Changing a minibinder against a YCII-related domain-containing protein

The target is a YCII-related domain-containing protein from Bacteroidota.

Target sequence, possibly a single domain: MKNILSTLFVILFAISVSAQETASKDNYEYFVVLYTIGENWDTTRQAHEQLYFKEHSLHLSELRRSEKISIGGRYSDKGMIIVKAKNEGEAKNLVAKDEAIQNKIFKAEIFPFKPFYNGCIE

Starting binder: MYTREELLRKALSYIRRAVRAIKAGDREEALDAEGYARAVLDQYDMQFGENVAQEIFERAVRRLLRQ

All structures and outcomes here come from computed predictions, not measurements.

Problem: The starting binder is the first template. In the model, does changing L to W at position 31 and G to V at position 35 tighten or loosen the complex?

Solution: It loosens the modelled complex greatly, leaving no reliable binding arrangement. In the template's second helix, L31 rests on target L58, and G35 grazes target K54, S57 and L58. Larger side chains may crowd this patch, though either change could be responsible.

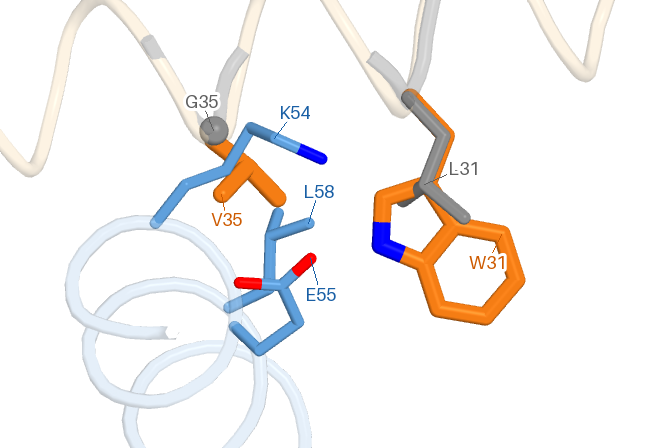
L to W at position 31 and G to V at position 35, overlaid on the template, with old side chains gray, new ones orange and target K54, E55 and L58 blue. Throughout, dashed lines are the polar contacts of just the one model drawn; the text goes by what most predictions agree on, which may be fewer bonds.

Problem: Rate G to D at position 49 with Q to E at position 54: helps, hurts, or neutral?

Solution: Helps, by prediction, and this mutant becomes the template. Binder loop position 49, previously without a steady partner, forms a salt bridge with target R74. In the third helix, position 54 trades its hydrogen bond to target R64 for a salt bridge. The binder's D45 and E50 also gain backbone hydrogen bonds with target R74. Both new acids complement arginines, but their contributions cannot be separated.

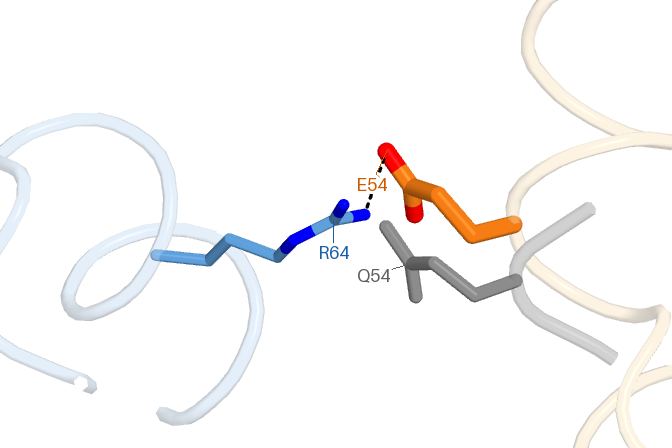
Q to E at position 54, beside target R64.

Problem: What would you expect L to M at position 7 and D to S at position 45 to do to binding strength, if anything?

Solution: Probably nothing, so the template stays. Position 7, in the first helix, loses a faint contact with target H48. The binder's links from positions 45, 49 and 50 to target R74 disappear, while its M46 settles against that arginine. Those polar links therefore seem replaceable.

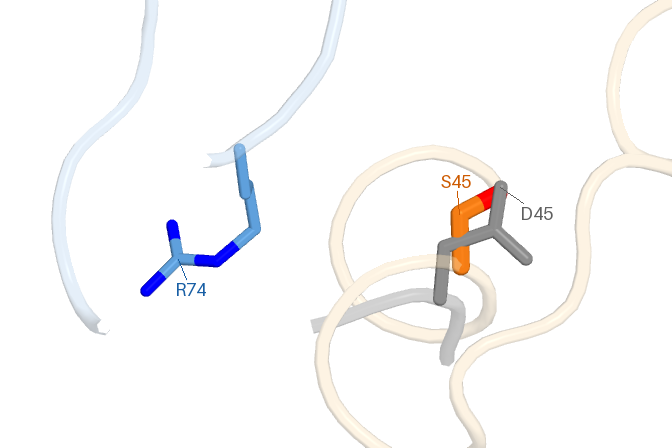
D to S at position 45, beside target R74.

Problem: Is predicted binding lost with K to R at position 10 and Y to S at position 36?

Solution: No, it is predicted to be preserved, and the template stays. Binder R10 lies against target H48 as the lysine did. Binder S36 only brushes target K54, where the tyrosine rested, suggesting that the ring is dispensable.

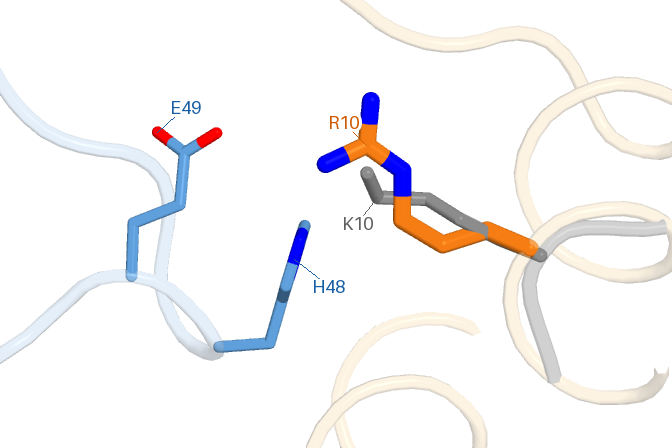
K to R at position 10, with target H48 and E49.

Problem: Does changing R to Q at position 38 and M to E at position 46 tighten or loosen the modelled complex?

Solution: It loosens it greatly, and the model cannot place the mutant reliably. Template R38 hydrogen-bonds to target S61, while M46 lightly touches target A47, F53 and R74. A charge beside that partly nonpolar patch may be costly, but neither change is tested alone.

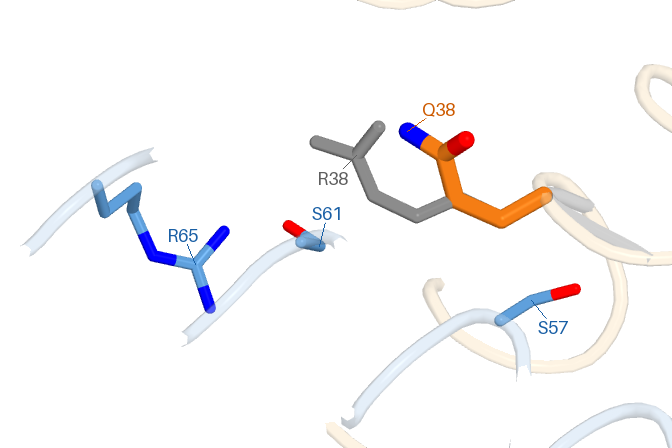
R to Q at position 38, with target S57, S61 and R65.

Problem: Rate D to E at position 32 with R to L at position 38: helps, hurts, or neutral?

Solution: Neutral in the model, so neither is kept. The binder shifts, giving up the salt bridge from position 32 to target K54 and the hydrogen bond from position 38 to target S61. Leucine also removes a positive charge near target R65, which may offset those losses.

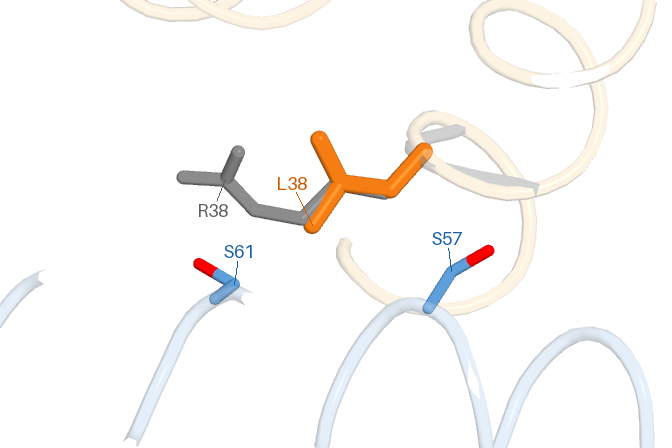
R to L at position 38, with target S57 and S61.

Problem: How would you expect G to D at position 35 and D to E at position 45 to affect binding?

Solution: They probably weaken it greatly, as no dependable complex is predicted. Template D45 has a backbone hydrogen bond with target R74, but an earlier mutant loses it harmlessly. Suspicion falls on replacing the binder's tiny G35, close to target K54, S57 and L58.

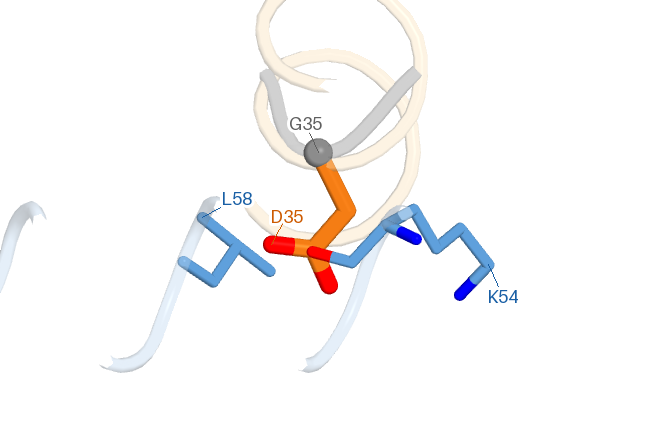
G to D at position 35, with target K54 and L58.

Problem: Is predicted binding lost with L to T at position 7 and E to Y at position 50?

Solution: Yes, predicted binding declines sharply. The binder shifts, and its loop residue Y50 meets target I121. Its D45 and D49 let go of target R74, and position 7 no longer grazes target H48. Similar losses are tolerated earlier, so the contacts do not fully explain the decline.

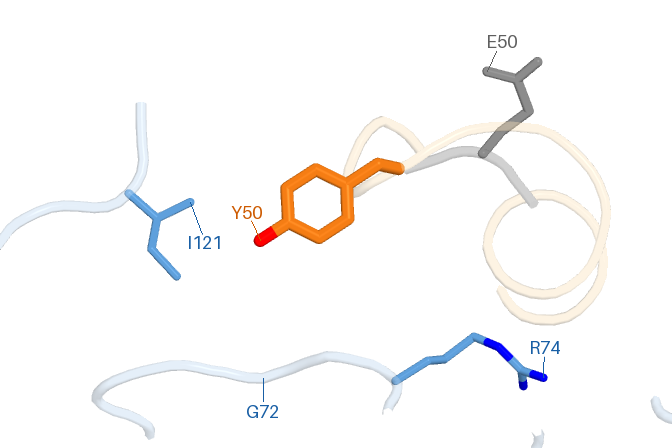
E to Y at position 50, with target G72, R74 and I121.

Problem: In the model, does changing R to K at position 38 and A to T at position 39 tighten or loosen the complex?

Solution: It loosens it severely, with no trustworthy placement predicted. Template A39 nestles against target H48, F53 and K54, where branched threonine may not fit. The hydrogen bond from binder R38 to target S61 is also at stake, but the tolerated leucine there makes position 39 the likelier cause.

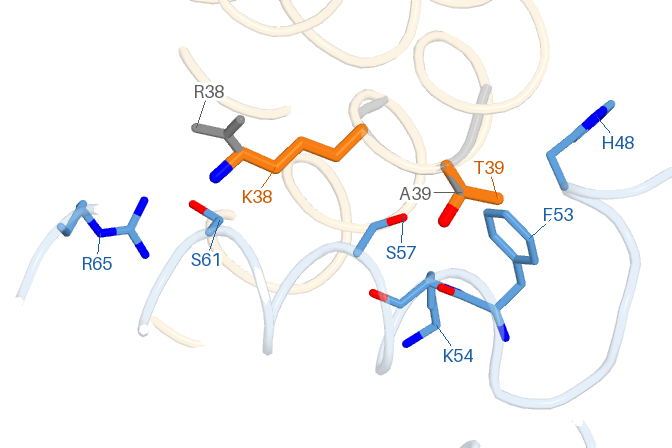
R to K at position 38 and A to T at position 39, with target H48, F53, K54 and S61.

Problem: Rate Y to K at position 36 with Q to H at position 43: helps, hurts, or neutral?

Solution: Hurts badly in the prediction, which finds no convincing complex. Template Q43 hydrogen-bonds to target Q46 and H48 and to the backbone of target A47 and H48, a network that a rigid ring may disrupt. Binder K36 could also repel target K54, the tyrosine's former partner.

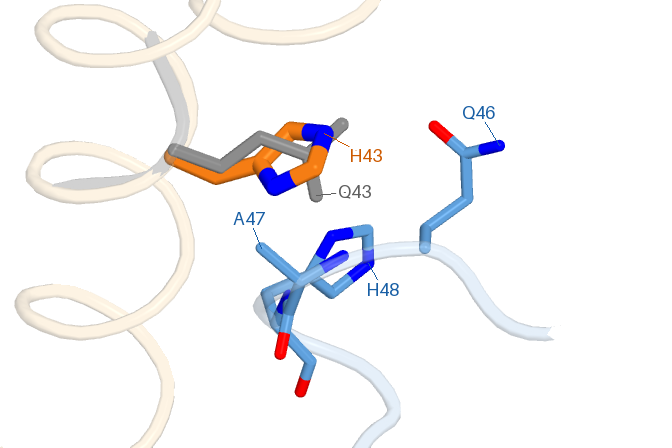
Q to H at position 43, with target Q46, A47 and H48.

Problem: What would you expect G to Q at position 35 and E to W at position 50 to do to binding?

Solution: Probably weaken it greatly, with the mutant's placement left uncertain. Tryptophan may disturb the loop where template E50 has a backbone hydrogen bond with target R74. Every larger residue tried at binder position 35 accompanies this outcome, suggesting limited room, though always alongside another change.

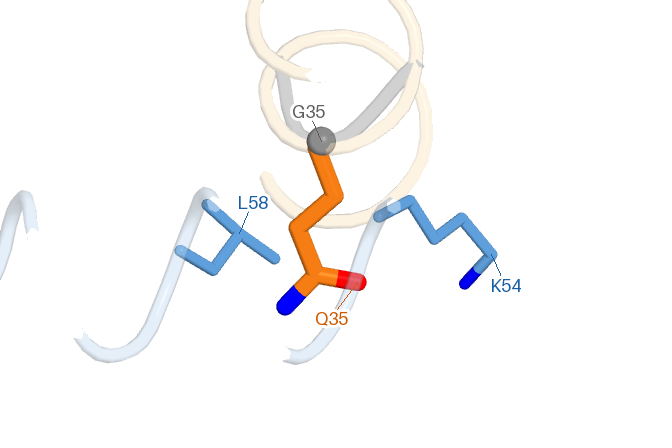
G to Q at position 35, with target K54 and L58.

Problem: Is predicted binding lost with D to S at position 42 and E to Q at position 54?

Solution: Yes, it is predicted to fall steeply, and no reliable arrangement emerges. Template D42 lies against target F53 and hydrogen-bonds to target S57, while E54 pairs with target R64. Since the starting binder docks with Q54, losing D42 is plausibly the greater harm.

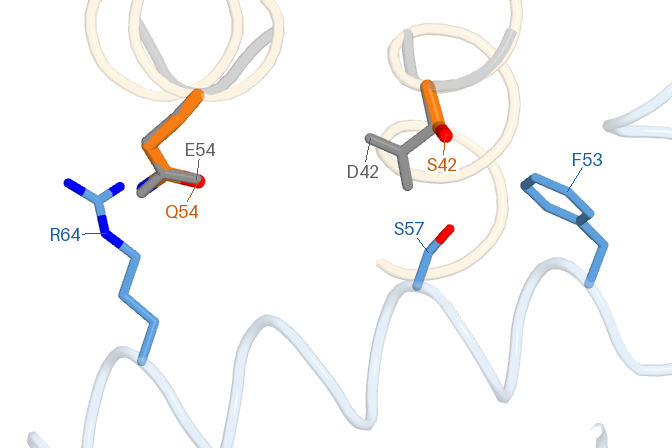
D to S at position 42 and E to Q at position 54, with target F53, S57 and R64.

Problem: Does changing Y to R at position 2 and E to Y at position 50 tighten or loosen the modelled complex?

Solution: It loosens the modelled complex, and the binder shifts. In its opening loop, R2 still touches target Q46 and replaces a hydrogen bond to target E49 with a salt bridge, but no longer rests on target H48. Binder positions 45 and 50 lose their backbone hydrogen bonds with target R74. The new charge pair apparently cannot compensate.

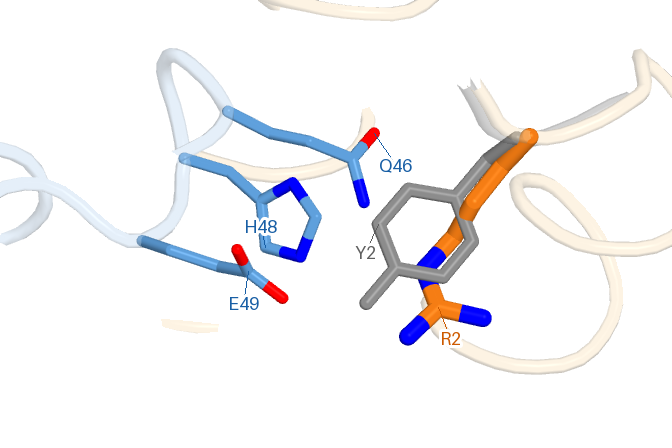
Y to R at position 2, with target Q46, H48 and E49.

Problem: Rate D to W at position 49 with N to Q at position 51: helps, hurts, or neutral?

Solution: Hurts greatly, with no credible complex predicted. Template D49 pairs with target R74, while N51 has no lasting partner. Losing that salt bridge is tolerated elsewhere, so tryptophan's bulk or an altered loop shape is a likelier explanation.

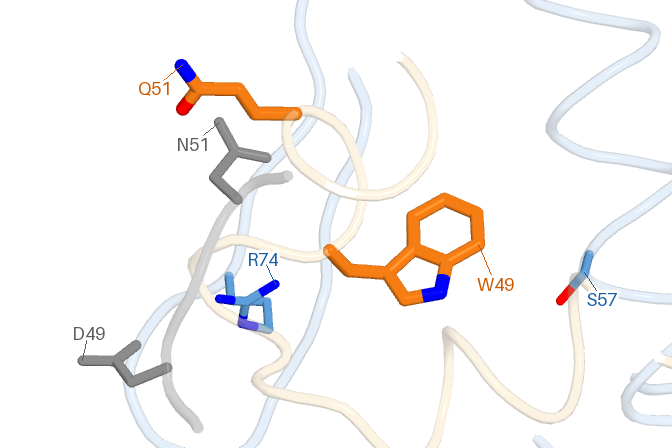
D to W at position 49 and N to Q at position 51, with target S57 and R74.

Problem: How would you expect Q to D at position 43 and R to A at position 59 to affect binding?

Solution: They probably strengthen it, and this mutant becomes the template. Binder D43 keeps the glutamine's hydrogen bonds to target Q46, A47 and H48, while position 59, in the third helix, has no steady contact before or after. The binder shifts: its Y2 gains a backbone hydrogen bond with target Q46, its K10 switches from packing to hydrogen bonding with target H48, and its M46 settles on target A47. The shorter aspartate may draw the surfaces together, though either change could contribute.

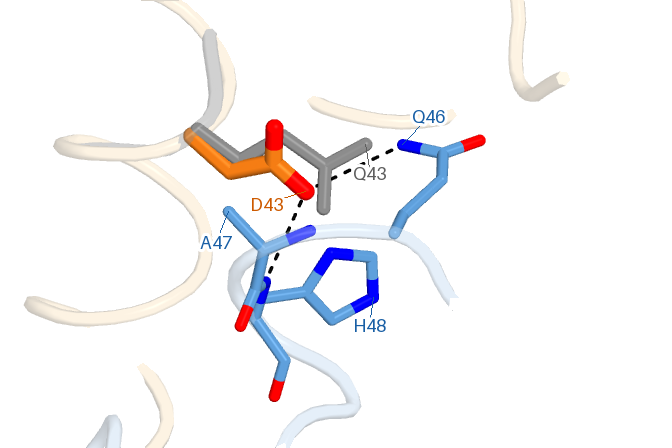
Q to D at position 43, with target Q46, A47 and H48.

Problem: Is predicted binding lost with M to N at position 1 and L to Y at position 31?

Solution: No, predicted binding increases, and this mutant becomes the template. Binder Y31 lies against target L58, which the leucine by now only skims, while position 1 loses most of its contact with target Q46. The ring's reach plausibly improves packing, although its effect is not isolated.

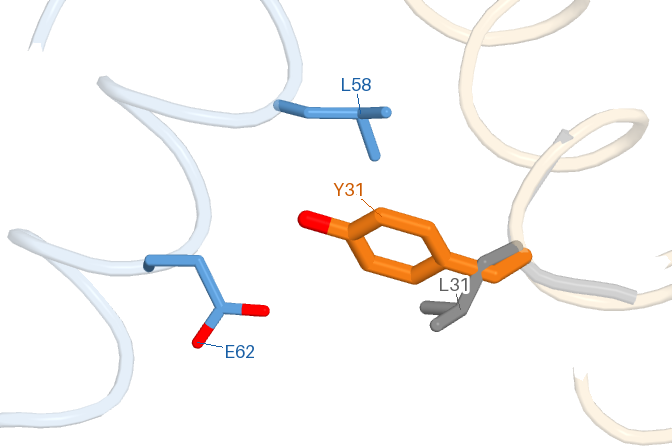
L to Y at position 31, with target L58 and E62.

Problem: In the model, does changing Y to S at position 2 and L to T at position 7 tighten or loosen the complex?

Solution: It loosens the modelled complex greatly. Binder S2 keeps none of the tyrosine's contacts with target Q46, H48 and E49, and T7 loses the leucine's light touch on the first two. The binder's D43 and Q47 also lose hydrogen bonds to target Q46. The missing ring is a plausible cause, but both mutants carrying T7 fare very poorly.

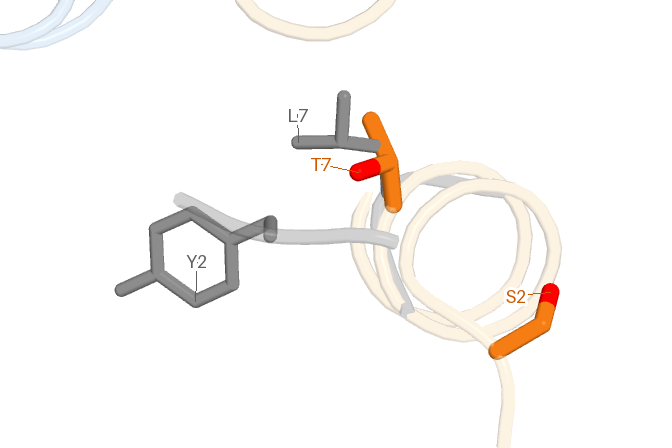
Y to S at position 2 and L to T at position 7.

The best design, predicted to bind far better than the start, carries M to N at position 1, L to Y at position 31, Q to D at position 43, G to D at position 49, Q to E at position 54 and R to A at position 59.

Final binder: NYTREELLRKALSYIRRAVRAIKAGDREEAYDAEGYARAVLDDYDMQFDENVAEEIFEAAVRRLLRQ

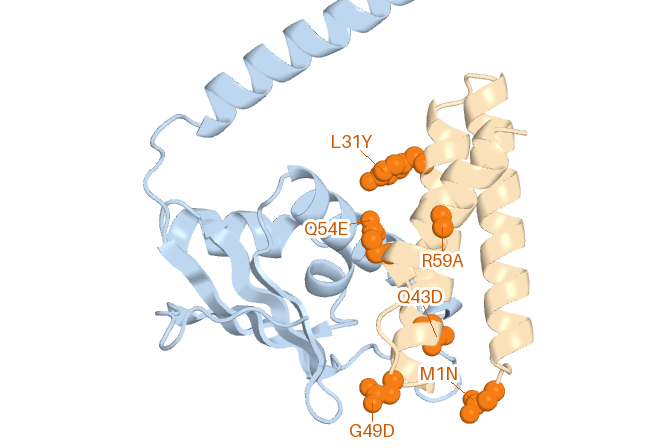
The final complex, with the target pale blue, the binder pale orange and side chains that differ from the start as orange spheres.

The predictions favor a binder whose second helix carries the interface: small G35 and A39 where the surfaces come close, D42 against target F53 and S57, D43 hydrogen-bonding to target Q46 through H48, Y31 on target L58, and nonpolar M46 by target A47 and F53. Around that helix, they favor aromatic Y2 on target Q46 and H48, leucine or methionine at position 7, and acids at positions 49 and 54 facing target R74 and R64. Binder positions 10, 32, 36, 38 and 45 tolerate some variation.

Although paired changes leave individual blame uncertain, the predictions argue against enlarging binder positions 35 and 39, shrinking Y2 or D42, placing threonine at 7, histidine at 43 or an acid at 46, and putting bulky aromatics at loop positions 49 and 50.